Substitutions in a nanobody designed against a DUF4280 domain-containing protein from Bacillales

Target: MMLALLQVLAMGLFSPEYSYVVRGATLKCSQGTDPGILNLPWCHGVYSLDKPVMNVADHVPGVNIGCFGFCKAAGGDVCVPQTFSKWTDGKHDVLIDNEHALLSRSQLVCNRSGIITIEKDGQD

Starting nanobody, numbered sequentially along the chain: QVQLQESGGGLVQAGGSLRLSCAASGSTSGIDDMGWYRQAPGKQREFVAISAGSSRLYAGSVKGRFTISRDNAKNTVYLQMNSLEPEDTAVYYCNVDLKRKDYWGQGTQVTVSA

In silico complex, binder last:
Amino acid sequence: MMLALLQVLAMGLFSPEYSYVVRGATLKCSQGTDPGILNLPWCHGVYSLDKPVMNVADHVPGVNIGCFGFCKAAGGDVCVPQTFSKWTDGKHDVLIDNEHALLSRSQLVCNRSGIITIEKDGQD
Amino acid sequence: QVQLQESGGGLVQAGGSLRLSCAASGSTSGIDDMGWYRQAPGKQREFVAISAGSSRLYAGSVKGRFTISRDNAKNTVYLQMNSLEPEDTAVYYCNVDLKRKDYWGQGTQVTVSA
């Protein structure tokens, strides 16, 4: 019974808590040596208090996504993020600039085999 | 399965205030977000505010003037609209996210005269 409940959680019946992600969020890459900061040069016009909210399209290398130091999957070479797909698992009913709002549960795939996650949502 | 009843719209002079309410009834177990969108004549529906857990999000055009609040025991969301401007004139729609599916009210008209 307990194992079945854990498997059901993975199917979404016990959805994990989430929060909205704003400019200045702290990112972690599973293959990186250093944390990253989520950047937003041009705000989308939706705010939590006075902090601009991010969307799932905010994945552009050199604009939204910076370097995570060195990349373990690249044999210790400098991180060059290859984040060409959108963040996953955004908020389906909240559209910011015609894209789903970015959530703390969202993940971003780097083509160098890193998984980028949101460590701090930026709202503190 | 979810029915949304909006109320509180009407005609008000610029600088005035209105309070919108939206009550959800029916199969309401699992409601996540409750919020407000608006649509002015000839424009697309636009985001106004949403209450999701402890988060309250606002469009920049209403930030500081509108306040969203929620009574989870009543499955009711409120929008307090202060310092109303003629540009706030629109049909205001309640939106509820239930089990990752959107439900919409029929809308309530808000008209702000100069």

All structures and binding outcomes here were predicted by computation, and none was measured.

Variant 1. L57P replaced a CDR2 leucine that packed against target Tyr20 and Ser48. The result was a large predicted loss, and the starting design remained the template. Pro57 kept only the Tyr20 contact, and new contacts elsewhere did not compensate. Proline's short, rigid ring probably filled this site less well.

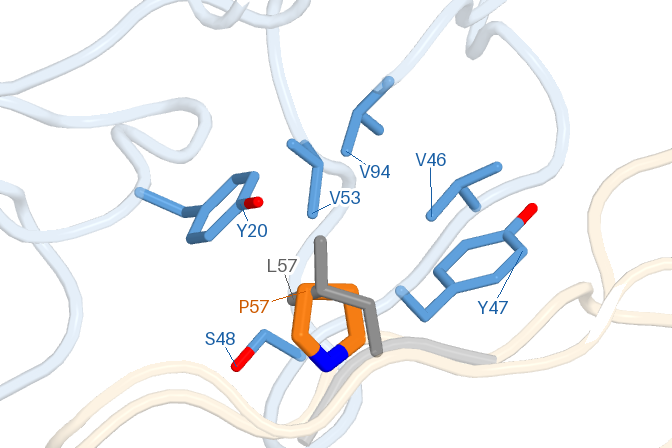
L57P near target Tyr20 and Ser48, with the old side chain gray, the new one orange and target residues blue. Here and below, any dashes link polar atoms that lie close in one sampled model; a bond that most other predictions lack is treated as absent in the text.

Variant 2. D102L changed a CDR3 aspartate that lay against the like-charged target Asp93. Predicted binding was essentially unchanged, and the template stayed. Leu102 still packed on Asp93, so removing this repulsion apparently mattered little on its own.

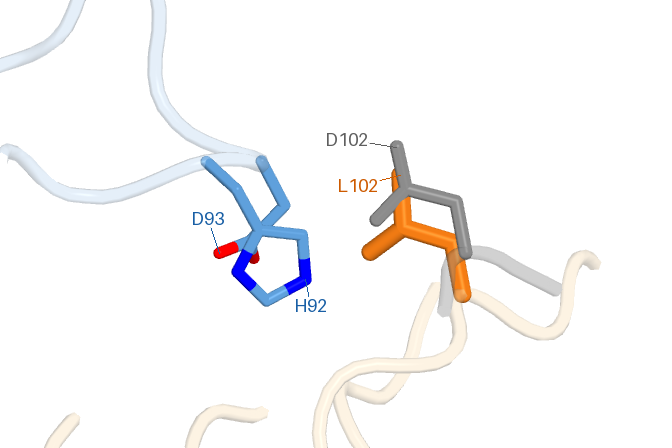
D102L beside target His92 and Asp93.

Variant 3. A59Q altered a CDR2 residue that grazed target Gly45, while D102N neutralized the aspartate beside target Asp93. The prediction held level, and neither was kept. Asn102 hydrogen-bonded to Asp93 and Gln59 brushed target Gly45 and Val46, but binder Asp32 lost its contacts with target Tyr18 and Lys91, perhaps offsetting any benefit.

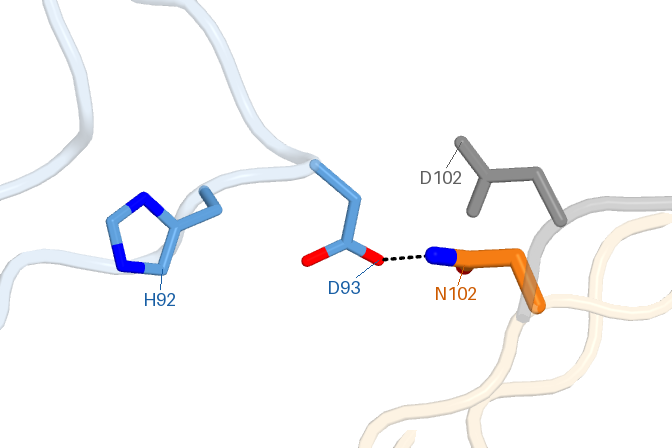
D102N beside target His92 and Asp93.

Variant 4. D33N changed a CDR1 aspartate that hydrogen-bonded to target Tyr18 and Tyr20 and formed a salt bridge with target Lys91. R100T removed a CDR3 charge near target Arg105. A large predicted loss ruled out the pair. No reliable complex emerged. Asparagine cannot form the salt bridge, a plausible cause, though neither substitution was tested alone.

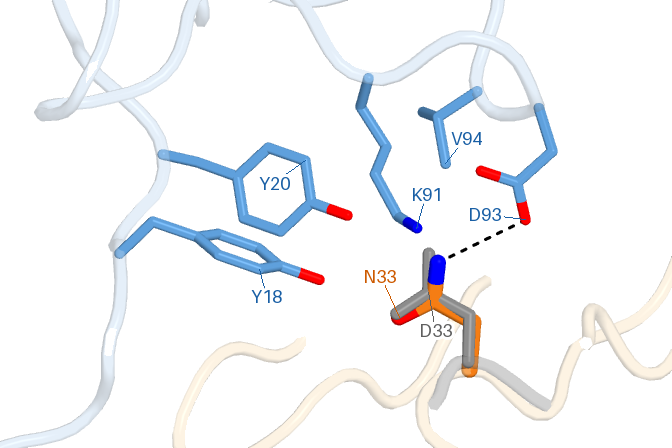
D33N with target Tyr18, Tyr20, Lys91 and Asp93.

Variant 5. D32S and D33N neutralized neighboring CDR1 aspartates, both of which touched target Tyr18 and paired with target Lys91. This brought a large predicted loss and was discarded. The binding position was again uncertain, and the shared D33N pointed toward a need for charge at 33 without establishing it.

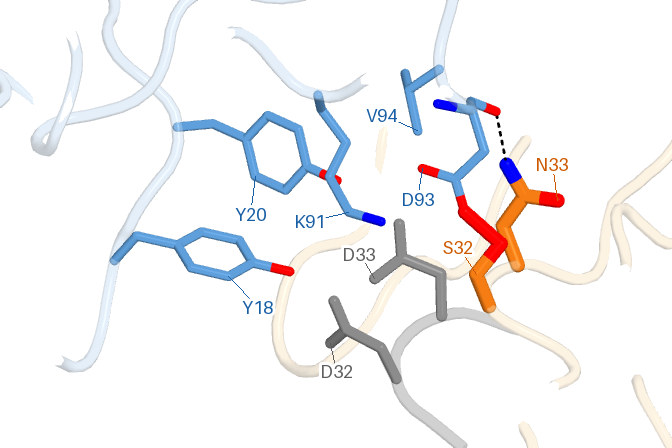
D32S and D33N with target Tyr18, Tyr20 and Lys91.

Variant 6. S54R and S55G replaced two CDR2 serines, the first without a steady contact and the second grazing target Tyr20 and Gln123. A predicted gain made this variant the template. Arg54 packed on target Ser19, Asp121 and Gln123 and formed salt bridges with Asp121 and Asp124, although binder Asp32 lost its bridge to target Lys91. Reaching the acidic patch probably helped, and glycine may have eased the loop's turn.

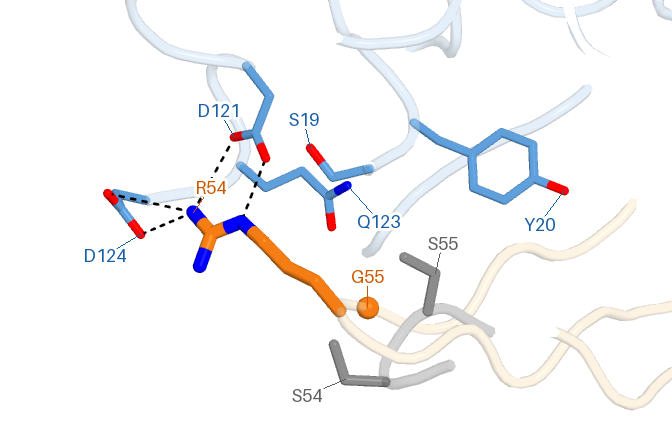
S54R and S55G near target Ser19, Asp121, Gln123 and Asp124.

Variant 7. R54Q removed the charge paired with target Asp121 and Asp124, and R56Y changed a CDR2 residue that skimmed target Tyr47, Ser48 and Leu49. The predicted loss was large, so the template stood. Gln54 made no steady contact, while Tyr56 remained as peripheral as the arginine. The missing salt bridges were the likelier cause.

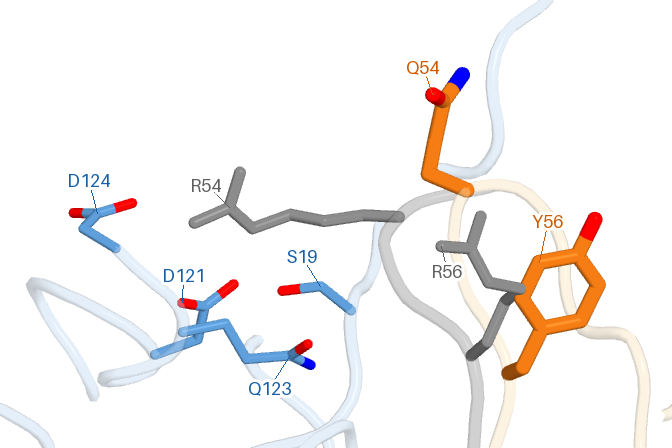
R54Q and R56Y, with target Ser19, Asp121, Gln123 and Asp124.

Variant 8. L57N put an amide in place of the leucine that now packed on target Tyr20, Val46 and Val53. It was dropped after a large predicted loss. The nanobody could not be placed with confidence, plausibly because a polar group suited this hydrophobic patch poorly.

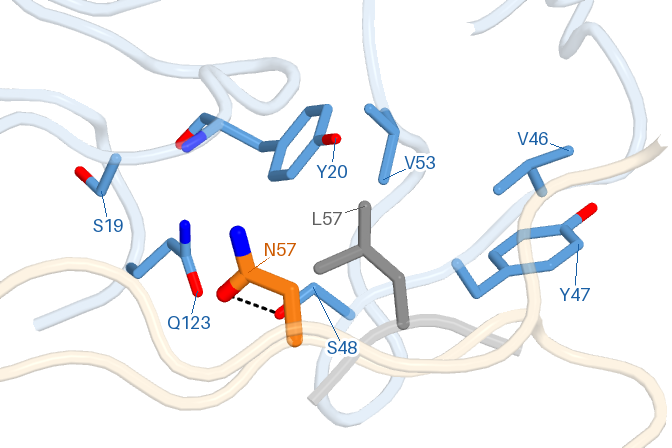
L57N among target Tyr20, Val46 and Val53.

Variant 9. R54H exchanged the arginine bridging target Asp121 and Asp124 for histidine. Another large predicted loss left the template in place. His54 only brushed target Tyr18 and Ser19. Being shorter and mostly uncharged, it was presumably unable to engage the aspartates.

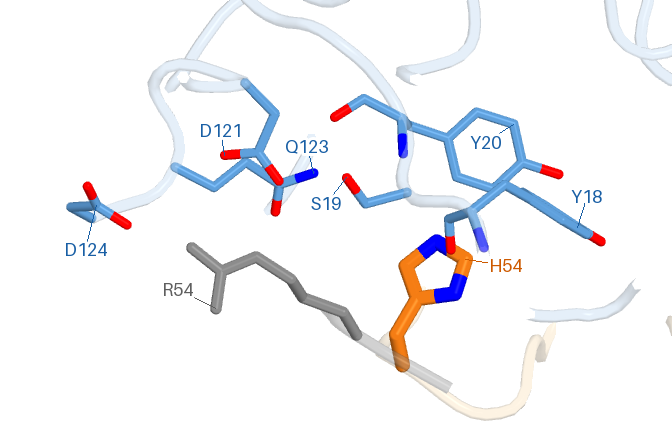
R54H near target Tyr18, Ser19, Asp121 and Asp124.

Variant 10. Y58L changed a CDR2 residue whose backbone hydrogen-bonded to that of target Tyr47. There was no appreciable predicted change, and it was not adopted. Leu58 preserved the bond, suggesting that the main chain mattered more here than the aromatic ring.

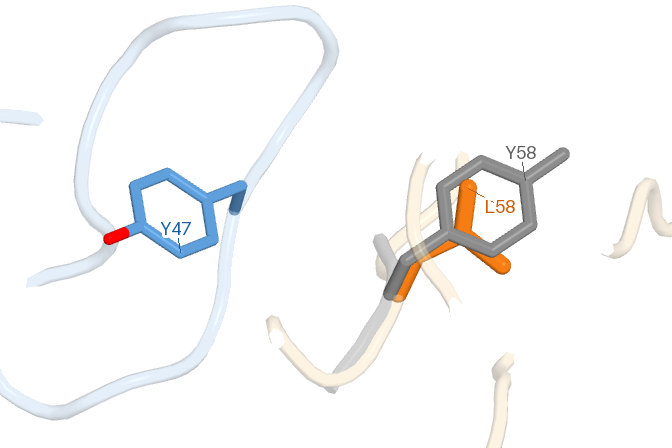
Y58L beside target Tyr47.

Variant 11. A52L enlarged a CDR2 alanine that sat against target Tyr20. The model gave a large predicted loss, and alanine stayed. Leu52 reached target Tyr18 as well as Tyr20, but binder Asp33, Ile50 and Arg54 lost their packing on target Tyr20, Val94 and Ser19, respectively. The extra bulk seemingly displaced its neighbors.

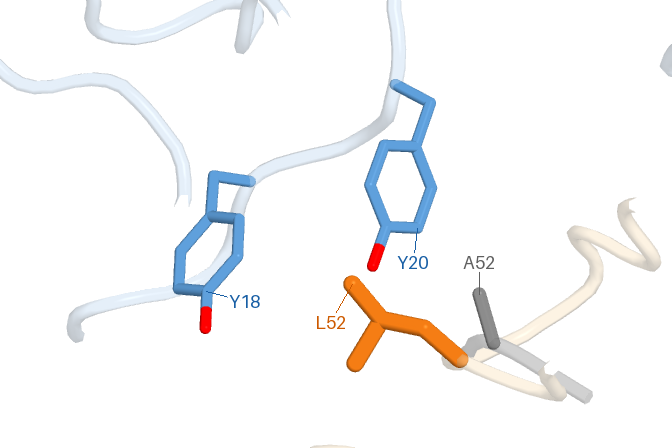
A52L against target Tyr18 and Tyr20.

Variant 12. D32P replaced the CDR1 aspartate packed on target Tyr18. It produced a large predicted loss and was set aside. Pro32 still touched Tyr18, while binder Arg100 lost a backbone hydrogen bond to target His92. These small differences did not readily explain the outcome, though proline may have strained CDR1.

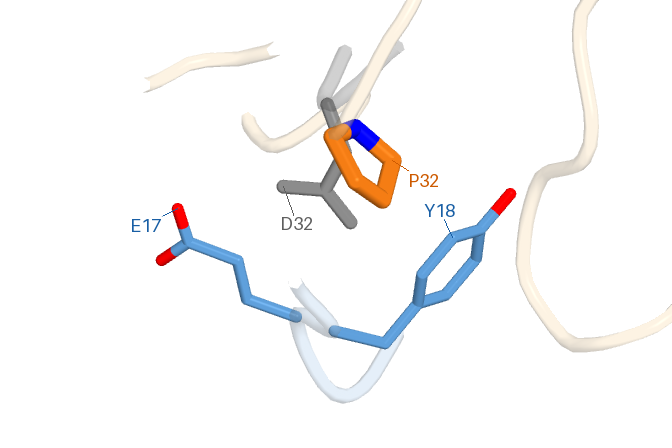
D32P near target Glu17 and Tyr18, with the old binder laid onto the new pose.

Variant 13. R54K swapped the arginine paired with target Asp121 and Asp124 for lysine. This yielded a predicted gain and became the template. Lys54 retained both salt bridges and the packing on target Ser19 and Asp121, giving up Gln123. That supported a need for positive charge, but the contacts did not show why lysine was preferred.

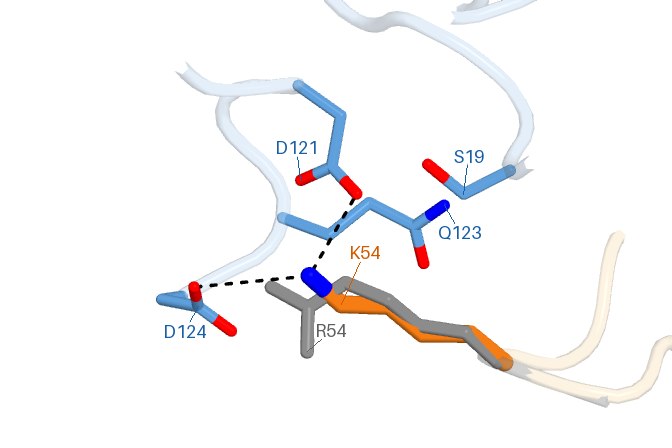
R54K with target Ser19, Asp121, Gln123 and Asp124.

Variant 14. G55L added a side chain where glycine grazed target Gln123, and Y58M changed the residue backbone-bonded to target Tyr47. Together they caused a large predicted loss and were rejected. No dependable pose was found. Since position 58 had tolerated leucine, replacing the flexible glycine was the stronger suspect.

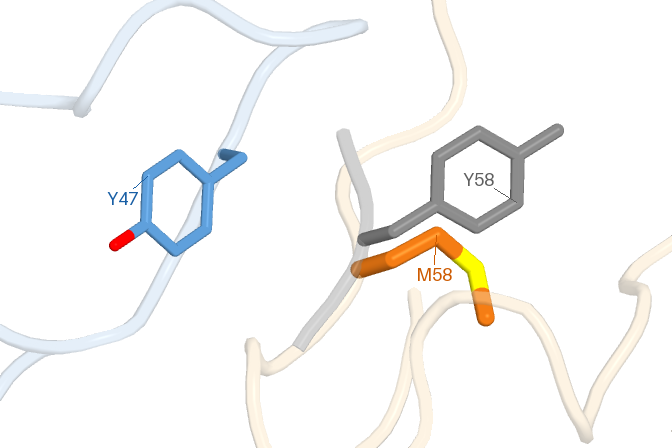
Y58M beside target Tyr47.

Variant 15. Y58N altered the same partner of target Tyr47, and R100G removed an arginine that lay near target Arg105 and now formed a salt bridge with target Asp89. The template was retained after a large predicted loss. Asn58 kept the backbone bond, and Gly100 bonded through its backbone to target His92. The lost salt bridge, a looser CDR3 or the polar residue at 58 could each have contributed.

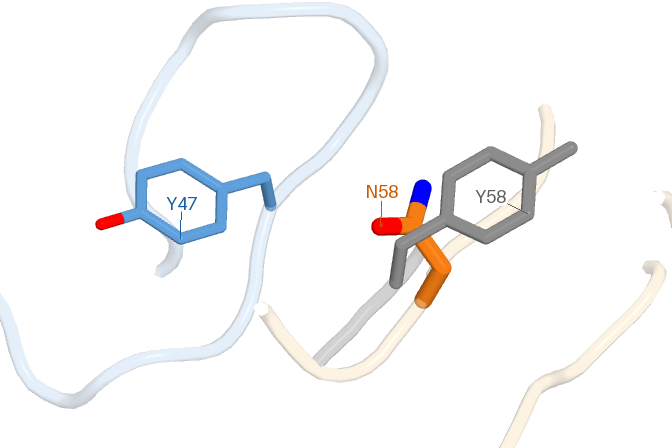
Y58N beside target Tyr47.

Variant 16. G55H replaced the glycine near target Gln123, while D97R reversed a CDR3 charge that paired with target Lys91 close to Asp93. A large predicted loss followed, and neither was kept. The pose was unreliable. Arginine would be expected to repel Lys91, but its effect could not be separated from that of losing Gly55.

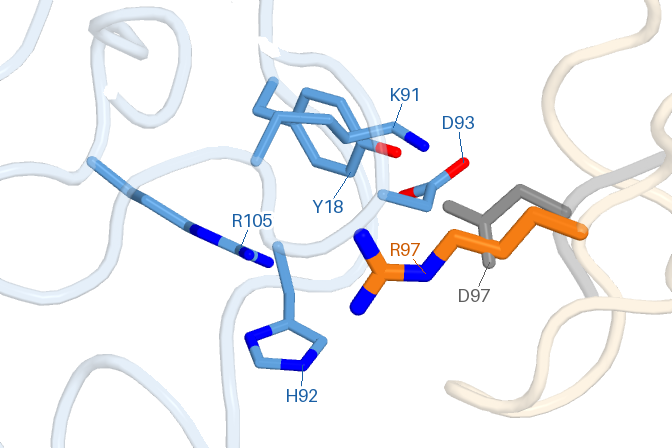
D97R near target Lys91, His92, Asp93 and Arg105.

Variant 17. G55P stiffened the loop near target Gln123, and D97E lengthened the acidic partner of target Lys91. This pair also gave a large predicted loss and was discarded. The complex was uncertain even with the charge preserved. The common thread with variants 14 and 16 was the removal of Gly55, although glutamate's extra length may also have hurt.

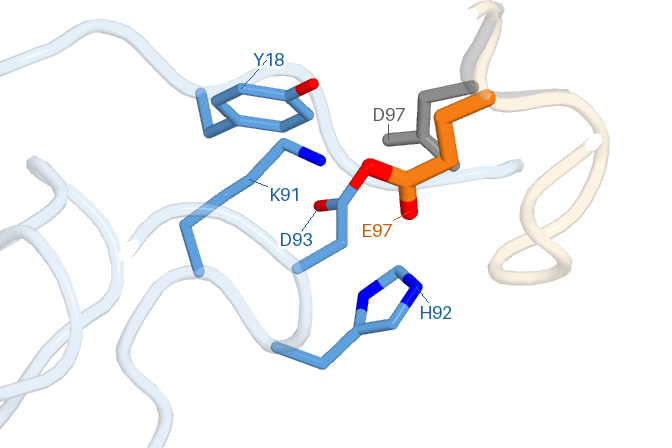
D97E near target Lys91 and Asp93, with the variant laid onto the earlier design's pose.

Variant 18. I50L changed a CDR2 isoleucine packed on target Val94, and D102L again removed the charge beside target Asp93. The outcome was a predicted gain, and both entered the template. Leu50 packed on target Tyr20 instead, while Leu102 stayed against Asp93. Binder Asp32 took over from Asp33 in hydrogen-bonding to target Tyr18, and binder Tyr37 and Arg100 lost their links to target Asp93 and Asp89. D102L alone had been neutral in an earlier template, hinting that Leu50 or the combination was responsible.

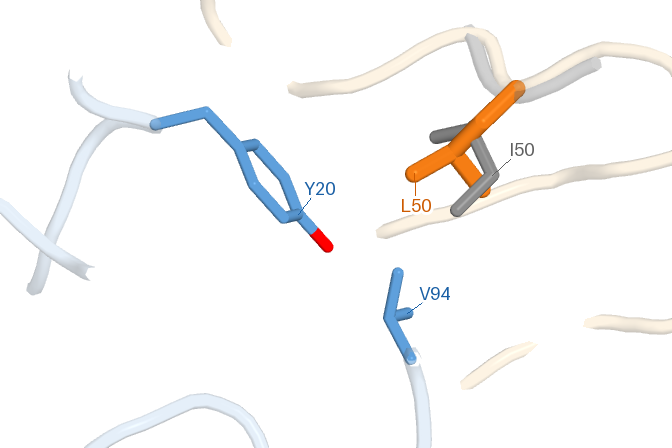
I50L with target Tyr20 and Val94.

Variant 19. D33F replaced the aspartate that engaged target Tyr20 and Lys91, and L102H changed the leucine resting on target Asp93. With a large predicted loss, neither was carried forward. Phe33 packed on target Asp93 and Val94 instead, and His102 had no steady contact. Binder Lys54 gained a salt bridge to target Glu17 but lost its packing on Ser19 and Asp121. Losing the polar anchor at 33 may have shifted the interface.

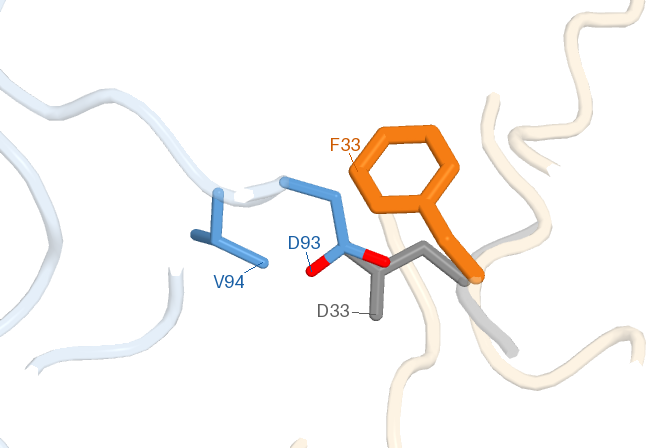
D33F near target Asp93 and Val94, with the old binder laid onto the new pose.

The best design overall was variant 18, carrying I50L, S54K, S55G and D102L. It showed a large predicted gain over the start and a confidently modelled interface.

Final nanobody: QVQLQESGGGLVQAGGSLRLSCAASGSTSGIDDMGWYRQAPGKQREFVALSAGKGRLYAGSVKGRFTISRDNAKNTVYLQMNSLEPEDTAVYYCNVDLKRKLYWGQGTQVTVSA

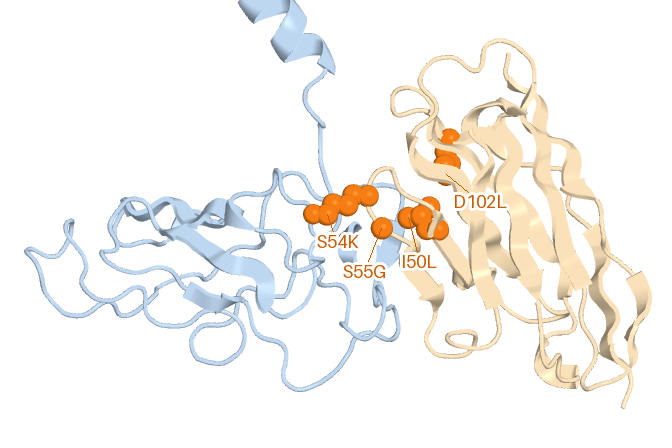
The final complex, with the target pale blue, the binder pale orange and side chains that differ from the start as orange spheres.

For this target, the predictions favored a long, positive side chain at binder position 54, preferably lysine, facing target Asp121 and Asp124. Around target Tyr20 they favored closely fitted hydrophobic residues: leucine at 57, a small alanine at 52 and probably leucine at 50. The best design also kept binder Asp32 against target Tyr18, Asp33 and Asp97 paired with target Lys91, and glycine at 55, although the evidence for the last three came only from paired substitutions. Binder positions 58 and 60 made backbone hydrogen bonds to target Tyr47 and Gly45, and both 58 and 102 tolerated some change of side chain. The predictions argued against proline at 32 or 57, a polar residue at 57, bulk at 52 and loss of the charge at 54, and more tentatively against replacing Gly55 or the aspartates facing target Lys91.